Designing an antibody Fv against an Smr domain-containing protein

This site on a Spirochaetota Smr domain-containing protein mixes helical carboxylates, exposed hydrophobic side chains and basic loop residues. A binder has to cover the greasy surface while compensating the charges it removes from water.

Target sequence: MIKGNTDNSDEYIIIELSDTIDLHCFHPKDIKGILDEFLDNALTKRYKKVEIIHGKGKSVNKSIVHNYLKQDPRIINFFDKPGNWGTTVVILKNGE

Starting Fv: VH: EVQLVESGGGLVQPGGSLRLSCAASGFVFIFARIHWVRQAPGKGLEWVGWINPNEGETDYADSVKGRFTISADTSKNTAYLQMNSLRAEDTAVYYCARLTMRSGYWGQGTLVTVSS VL: DIQMTQSPSSLSASVGDRVTITCRASQDVDFELAWYQQKPGKAPKLLIYSADRLQSGVPSRFSGSGSGTDFTLTISSLQPEDFATYYCQQARSPLRTFGQGTKVEIK

Co-folded model of the target and the binder:
């Protein structure tokens, strides 16, 4: 699980590189860039599925994430995690 | 706006050392793999190495392994390229860059000249 | 390492010409191929990502095609500002290797 810095300091909450990223604390302007790096790393590691935590409902971050995923050729499909609308499950194009 | 600014280039003798800096802004530094790419005068682009500032993971081109070290200071949003045992063939403009599958942001470059 | 070989290494063309540059990867890179333009004294500028996706702000006369190991950059009607050196770059591996470059010059 990866968490980010939510202010302008070098203060960091625990960052754990994996198949899940938590974006709910990040400024909307940073989301696209973070997803570029996260998905790059996930595809490099040959993950077939990742999860993106963005918050429930029609949050600004959820909107940005879903619009990003719709336009990304690396994505086969994405959907709300059952029972957890604050998380999007993403199925990656992982070769074969 | 994504910005990357290299500094620290200059003239150095063969066998010498030099440290380059890459000051980053406009993105969340700890998530970004930072690449160093160089270009010898009149030649093409040559990838040098990368760092993942989050974990400090690095990798290098064979031509520089054992001589160059990439590091990062997350408190300053800055990556470094420490170049040791410099050779004439290391003469180049050195760029730092963010190179994802969907984006490519580059600094302006800093010139390193290795000459007697 | 994934080796990238561009062809031709240089070409001469006139304004209005259709220009085609090819890039071959030593291993399958799927669609993960970028094209850059570089003018003297300047950093490279991204033109095409993911083999065929045009970067924002890049004129539509630029296009990319291919997948796997063989890729093509096309400039449909060369303009004066397009005289530059072009590089392909694979993005499949974190080791971002580049082609040798193709210099496009005025005929």
């Amino acid at each position: 699980m990866i968490k980010g810095n939510t202010d302008n300091s070098d203060e960091y909450i625990i960052i754990e590189l994996s198949d899940t990223i938590d974006l709910h604390c990040f400024h909307p302007k940073d989301i696209k860039g973070i997803l570029d790096e996260f998905l790059d790393n996930a595809l490099t590691k040959r993950y077939k599925k990742v999860e993106i935590i963005h918050g429930k409902g029609k949050s600004v971050n959820k909107s940005i994430v879903h619009n990003y995923l719709k336009q990304d050729p690396r994505i086969i499909n994405f959907f709300d995690k059952p029972g957890n609308w604050g998380t999007t499950v993403v199925i990656l194009k992982n070769g074969e | 706006e994504v910005q990357l600014v290299e500094s620290g280039g200059g003239l150095v003798q063969p066998g010498g050392s030099l440290r380059l800096s890459c000051a980053a802004s406009g993105f969340v530094f700890i998530f970004a793999r930072i690449h160093w790419v160089r270009q010898a005068p009149g030649k093409g682009l040559e990838w040098v190495g990368w760092i993942n500032p989050n974990e400090g993971e690095t990798d290098y081109a064979d031509s520089v392994k054992g001589r160059f070290t990439i590091s990062a200071d997350t408190s300053k949003n800055t990556a470094y390229l420490q170049m040791n045992s410099l050779r004439a063939e290391d003469t180049a403009v050195y760029y730092c860059a963010r190179l994802t599958m969907r984006s490519g942001y580059w600094g302006q470059g800093t010139l390193v000249t290795v000459s007697s | 390492d994934i080796q990238m070989t561009q062809s031709p290494s240089s070409l001469s063309a006139s304004v209005g010409d259709r220009v085609t540059i090819t890039c071959r990867a030593s291993q399958d890179v799927d669609f993960e191929l970028a094209w850059y333009q570089q003018k003297p004294g300047k950093a490279p500028k991204l033109l095409i990502y993911s083999a065929d996706r045009l970067q924002s702000g890049v004129p539509s006369r630029f296009s990319g095609s291919g997948s796997g190991t063989d890729f093509t950059l096309t400039i449909s009607s060369l303009q004066p500002e397009d005289f530059a050196t072009y590089y392909c770059q694979q993005a499949r591996s974190p080791l971002r290797t580049f082609g040798q470059g193709t210099k496009v010059e005025i005929k």

Every structure and binding outcome here comes from prediction rather than experiment. Numbering is sequential along each chain, not by an antibody scheme. Each trial modifies the running best, and only swaps from improved designs are kept.

1. Heavy-chain I30V/R33D/T100S changes an isoleucine grazing target K3, an arginine with a backbone hydrogen bond to target E37, and a threonine against target D36 and E37. Compared with the running best, the variant shows a large predicted loss of affinity. No reliable pose emerges. A new carboxylate near E37 may be repelled, though that swap is not isolated.

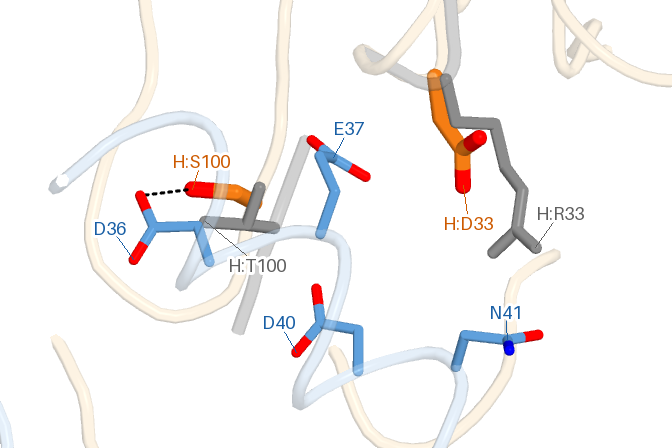
Heavy-chain T100S/R33D near target D36, E37, D40 and N41, with old side chains gray, new ones orange and target residues blue. Here and below, any dashes link polar atoms that lie close in one sampled model; the text goes by what most predictions agree on, which may be fewer bonds.

2. Heavy-chain I30L/R98M/L99A replaces the arginine paired with target E37, plus residues brushing target K3 and D40. These swaps are predicted to strongly disfavor binding. The complex cannot be placed confidently, plausibly because methionine leaves E37 without its counter-charge.

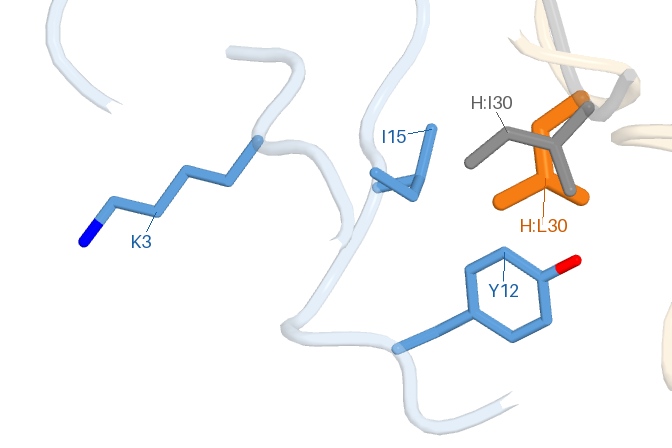
Heavy-chain I30L, overlaid on the earlier pose, near target K3, Y12 and I15.

3. Heavy-chain V28I/R33F alters the valine against target D30 and I34 and the arginine at target E37. After these swaps, the binder is expected to bind far more loosely. Its pose is uncertain; phenylalanine may suit the polar helix poorly, or isoleucine may crowd its neighbors.

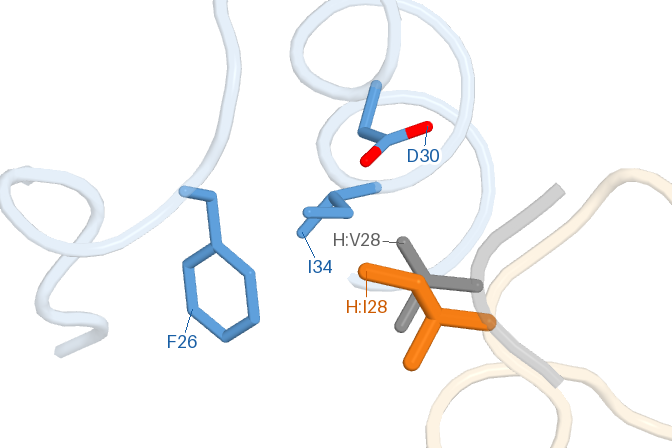
Heavy-chain V28I near target F26, D30 and I34.

4. Heavy-chain F27I/N54Q changes a phenylalanine without lasting contact and an asparagine skimming target I15 and L17. Against the running best, predicted affinity is essentially unchanged. Heavy-chain Q54 reaches L17 and R98 pairs with target D36, but heavy-chain A32 and R33 lose contact with target E37, so the effects may cancel.

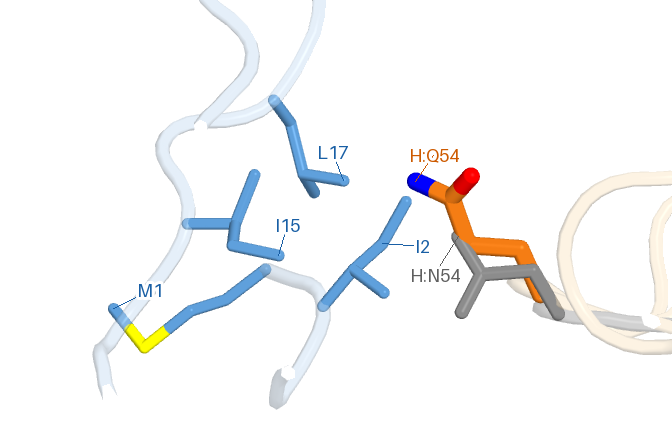
Heavy-chain N54Q near target I15 and L17.

5. Heavy-chain E55M/M101K replaces a glutamate resting on target L17 and a methionine among target D40, L43 and R74. The pair is predicted to disfavor binding. There is no dependable pose, but lysine could bring unwelcome positive charge toward R74.

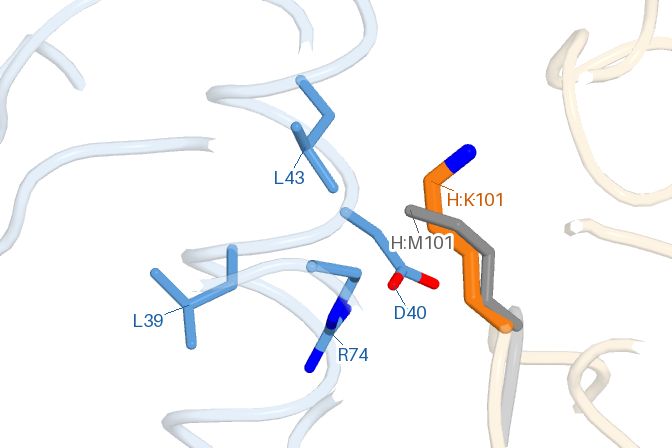
Heavy-chain M101K near target D40, L43 and R74.

6. Heavy-chain F27N/R102T comes with light-chain R96L. F27 has no persistent contact, R102 lies against target Y68 and R74 and pairs with target D72, and R96 pairs with target D40. Afterwards, modelled binding is much looser. No clear pose remains, probably because salt bridges are removed from both chains.

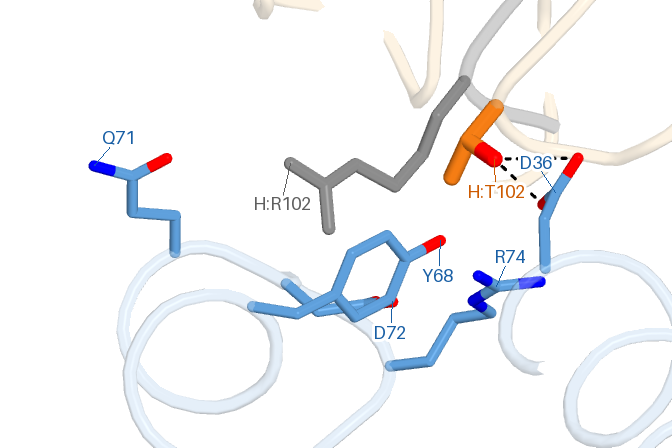
Heavy-chain R102T near target Y68, D72 and R74.

7. Heavy-chain R33N and light-chain D30S replace the arginine backbone-bonded to target E37 and an aspartate grazing target K93. Relative to the running best, this binder shows a predicted gain in affinity, and both swaps are kept. N33 retains the backbone bond and adds a hydrogen bond to target N41, while S30 makes no lasting contact. A short, neutral amide seems to suit this polar helix, though the light-chain swap may contribute.

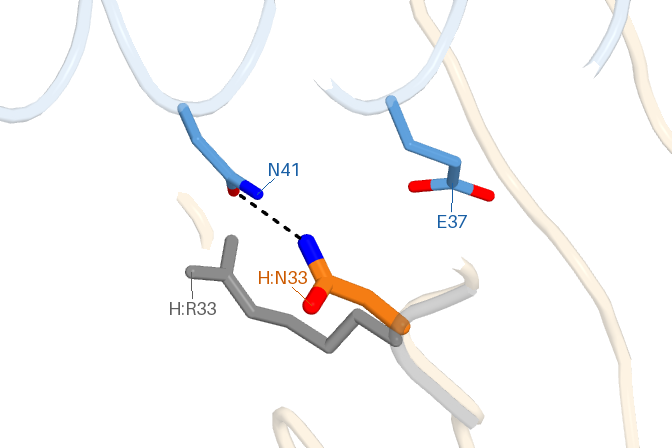
Heavy-chain R33N near target E37 and N41.

8. Heavy-chain T58S changes a noncontacting residue, and light-chain R53H an arginine that rests on target P73 and hydrogen-bonds to the target Q71 backbone. Together they favor binding in the prediction and are carried forward. H53 gives up the hydrogen bond but stays on P73, joined by light-chain Y49. Aromatic rings sit well against proline, which may explain the gain.

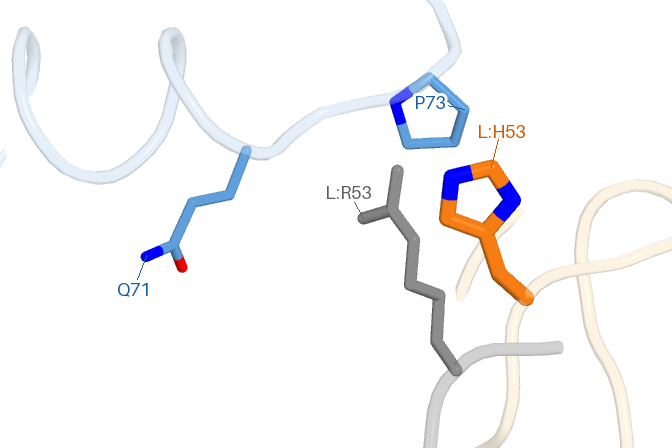
Light-chain R53H near target Q71 and P73.

9. Heavy-chain R102G and light-chain R96F replace the arginines paired with target D72 and D40, respectively. After this, the binder is predicted to bind far more loosely. It finds no convincing pose; as in trial 6, neutral replacements presumably leave those carboxylates unsatisfied.

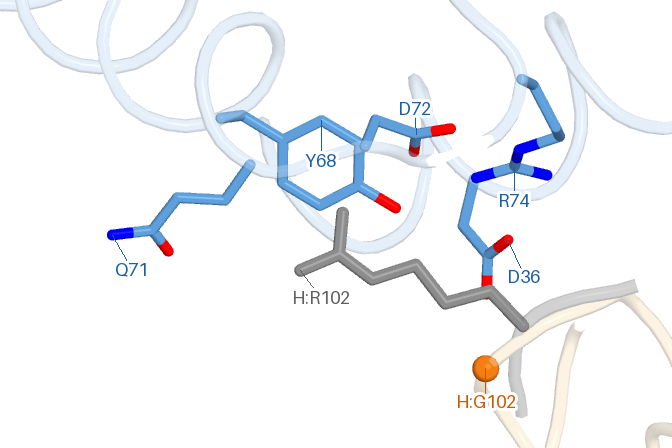
Heavy-chain R102G, overlaid on the earlier pose, near target Y68, D72 and R74.

10. Heavy-chain F31I/A32W/R98K changes the ring covering target I21, F26 and I34, and the alanine and arginine at target E37. Compared with the running best, computed affinity falls sharply. I31 touches target I15 and I34, W32 meets target G33, and K98 pairs with target D36 and E37. Since the charge pairing survives, lost aromatic packing or tryptophan's bulk may be responsible.

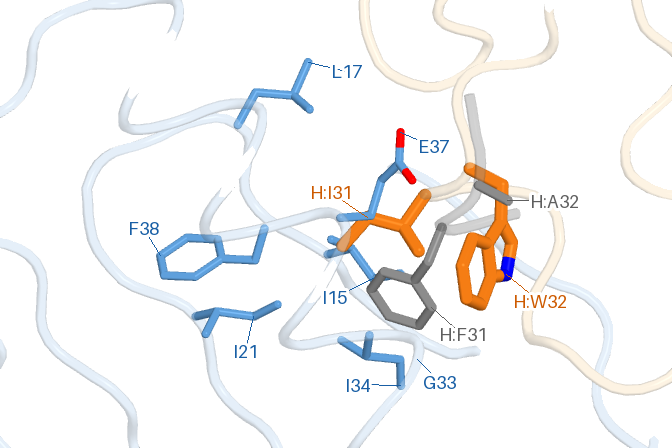
Heavy-chain F31I/A32W near target I15, I21, G33, I34 and E37.

11. Heavy-chain F31W enlarges that same ring, and light-chain P94H replaces a proline against target T44. These swaps are expected to disfavor binding. H94 still meets T44, while W31 keeps target F26 and I34 but loses I21, suggesting that phenylalanine fits this hydrophobic patch better.

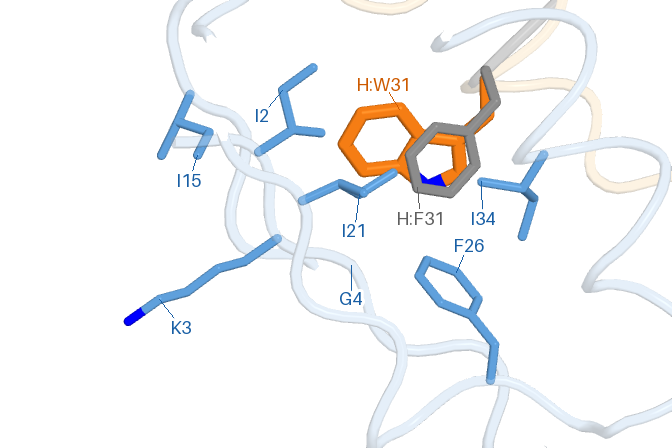
Heavy-chain F31W near target I21, F26 and I34.

12. Heavy-chain M101S accompanies light-chain E32L/L95A. The methionine lies among target D40, L43 and R74, with a backbone hydrogen bond to D40; E32 grazes L43, and L95 has no stable contact. After these swaps, the binder is predicted to bind tighter and becomes the running best. S101 keeps the backbone bond and adds hydrogen bonds to D40 and R74, while L32 still only grazes L43. Heavy-chain R102 now hydrogen-bonds to target Y68, and light-chain R92 to the target L43 backbone. A small hydroxyl plausibly suits this charged spot, although the swaps share the credit.

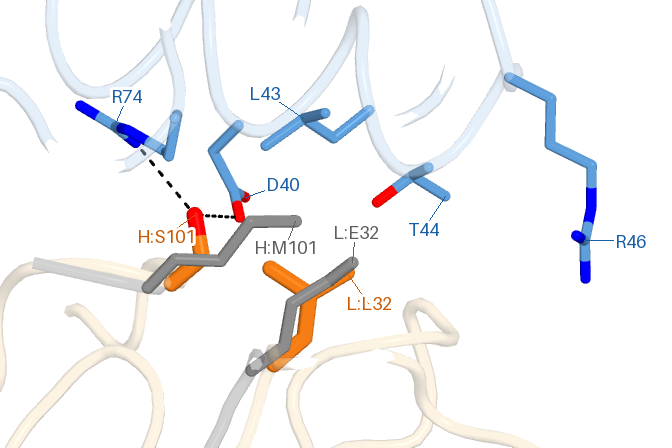
Heavy-chain M101S and light-chain E32L near target D40, L43 and R74.

13. Heavy-chain N54D and light-chain F31I change an asparagine brushing target I15 and a ring against target R74 and K93. Relative to the running best, the variant shows a predicted loss of affinity. D54 has no lasting contact, and I31 moves to target P73, which light-chain Y49 leaves. A flat ring probably covers the long basic side chains better.

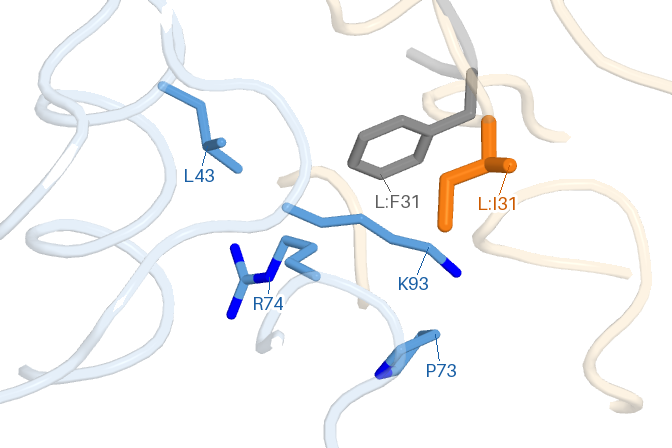
Light-chain F31I near target P73, R74 and K93.

14. Heavy-chain R98Y/S103G replaces the salt-bridge partner of target E37 and a serine hydrogen-bonded to target D36. The pair strongly disfavors modelled binding. Y98 merely leans on E37, G103 loses contact, and heavy-chain T100 loses its hydrogen bond to D36. The acidic helix appears to be left short of polar partners.

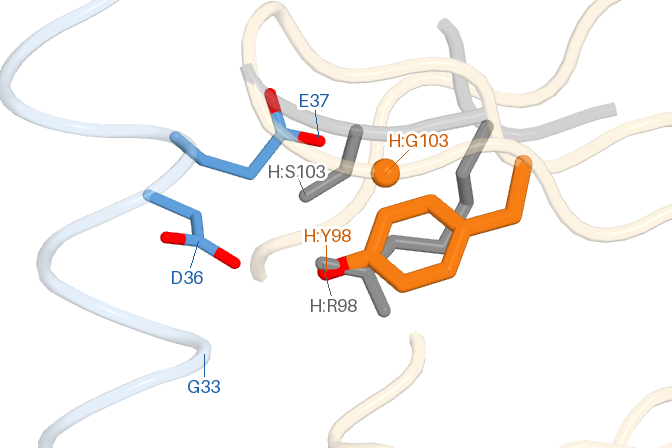
Heavy-chain R98Y/S103G near target G33, D36 and E37.

15. Heavy-chain N52S/R98S changes a noncontacting asparagine and, again, the arginine paired with target E37. Afterwards, the binder is expected to bind more loosely. S52 stays out of contact and S98 scarcely reaches E37, making the missing salt bridge the likeliest cause.

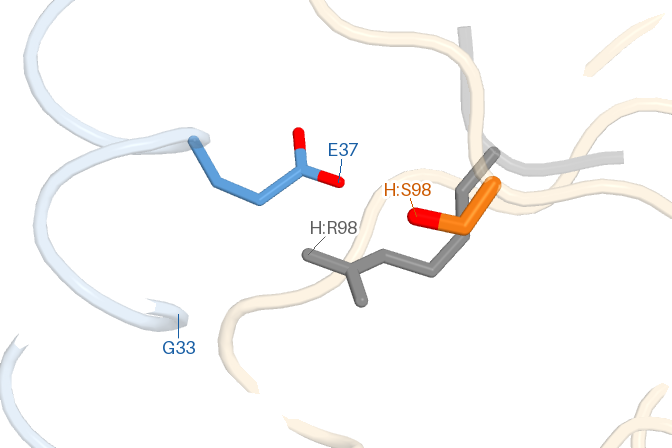
Heavy-chain R98S near target G33 and E37.

16. Heavy-chain S101N comes with light-chain S30A/R96S. S101 hydrogen-bonds to target D40 and R74, S30 skims target N94, and R96 pairs with D40. Against the running best, computed affinity drops. N101 holds D40 but not R74, A30 grazes target G95, and S96 loses contact. Either the lost salt bridge or the lost link to R74 could account for it.

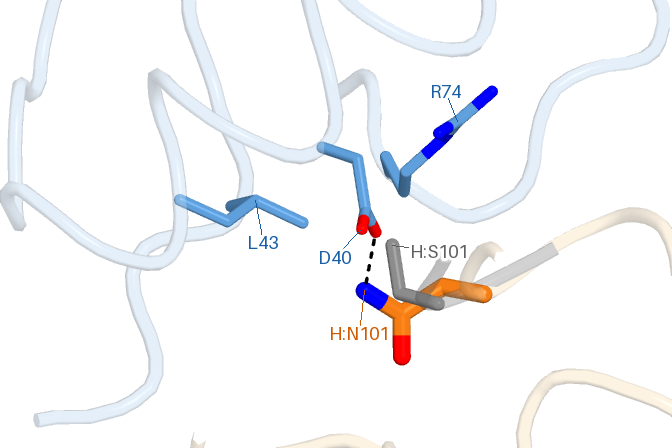
Heavy-chain S101N near target D40, L43 and R74.

17. Heavy-chain I30E and light-chain Y49R replace an isoleucine grazing target I13 and a framework tyrosine on target P73. These swaps are predicted to disfavor binding heavily. Neither new residue holds a contact, and heavy-chain T100 and S103 lose their hydrogen bonds to target D36. Losing the tyrosine's support may shift the interface, though the contacts do not establish how.

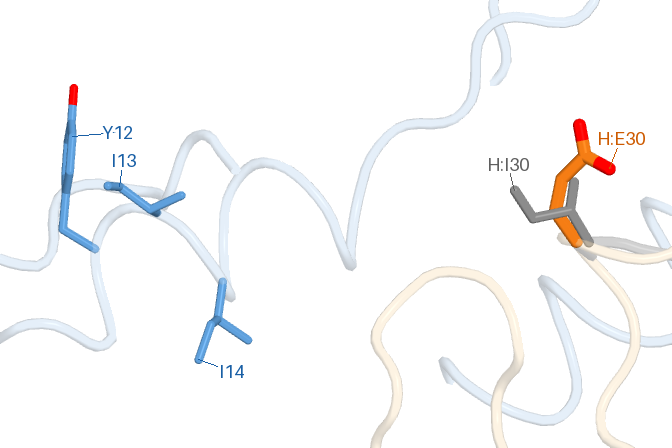
Heavy-chain I30E near target Y12, I13 and I14.

18. Heavy-chain I30V/T100W changes that isoleucine and the threonine that sits against target D36 and D40, hydrogen-bonded to D36. After these swaps, predicted binding is far looser. V30 makes no lasting contact, and W100 keeps only D40. Tryptophan is probably too bulky to reproduce the hydroxyl's close fit with D36.

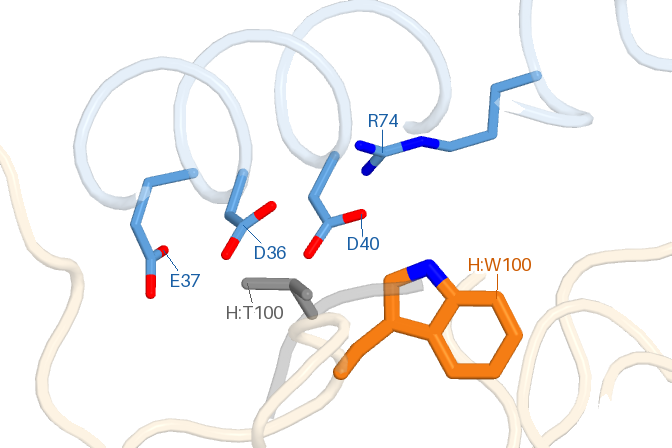
Heavy-chain T100W near target D36, E37, D40 and R74.

The best design overall comes from trial 12 and is predicted to bind far better than the start. It carries heavy-chain R33N/T58S/M101S and light-chain D30S/E32L/R53H/L95A.

Final Fv: VH: EVQLVESGGGLVQPGGSLRLSCAASGFVFIFANIHWVRQAPGKGLEWVGWINPNEGESDYADSVKGRFTISADTSKNTAYLQMNSLRAEDTAVYYCARLTSRSGYWGQGTLVTVSS VL: DIQMTQSPSSLSASVGDRVTITCRASQDVSFLLAWYQQKPGKAPKLLIYSADHLQSGVPSRFSGSGSGTDFTLTISSLQPEDFATYYCQQARSPARTFGQGTKVEIK

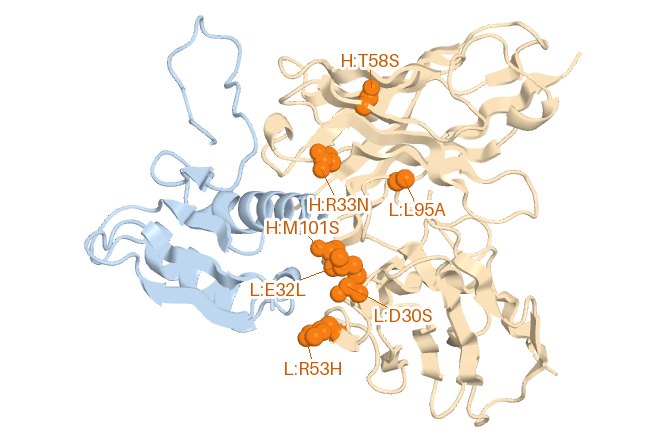
The final complex, with the target pale blue, the binder pale orange and side chains that differ from the start as orange spheres.

The predictions favor arginines facing the target's carboxylates: heavy-chain R98 at E37, heavy-chain R102 at D72 and light-chain R96 at D40. Around these they favor small, neutral hydrogen-bonding residues on the heavy chain: N33 for target N41, T100 and S103 for target D36, and S101 between target D40 and R74. Rings cover the flanks, with heavy-chain F31 on target I21, F26 and I34, light-chain F31 on target R74 and K93, and light-chain Y49 and H53 on target P73.

They argue against removing those arginines, putting bulky rings at heavy-chain 32, 33 or 100, adding acids at heavy-chain 30 or 33, and reshaping either chain's F31. Because every trial combines swaps, each single-position preference remains an inference.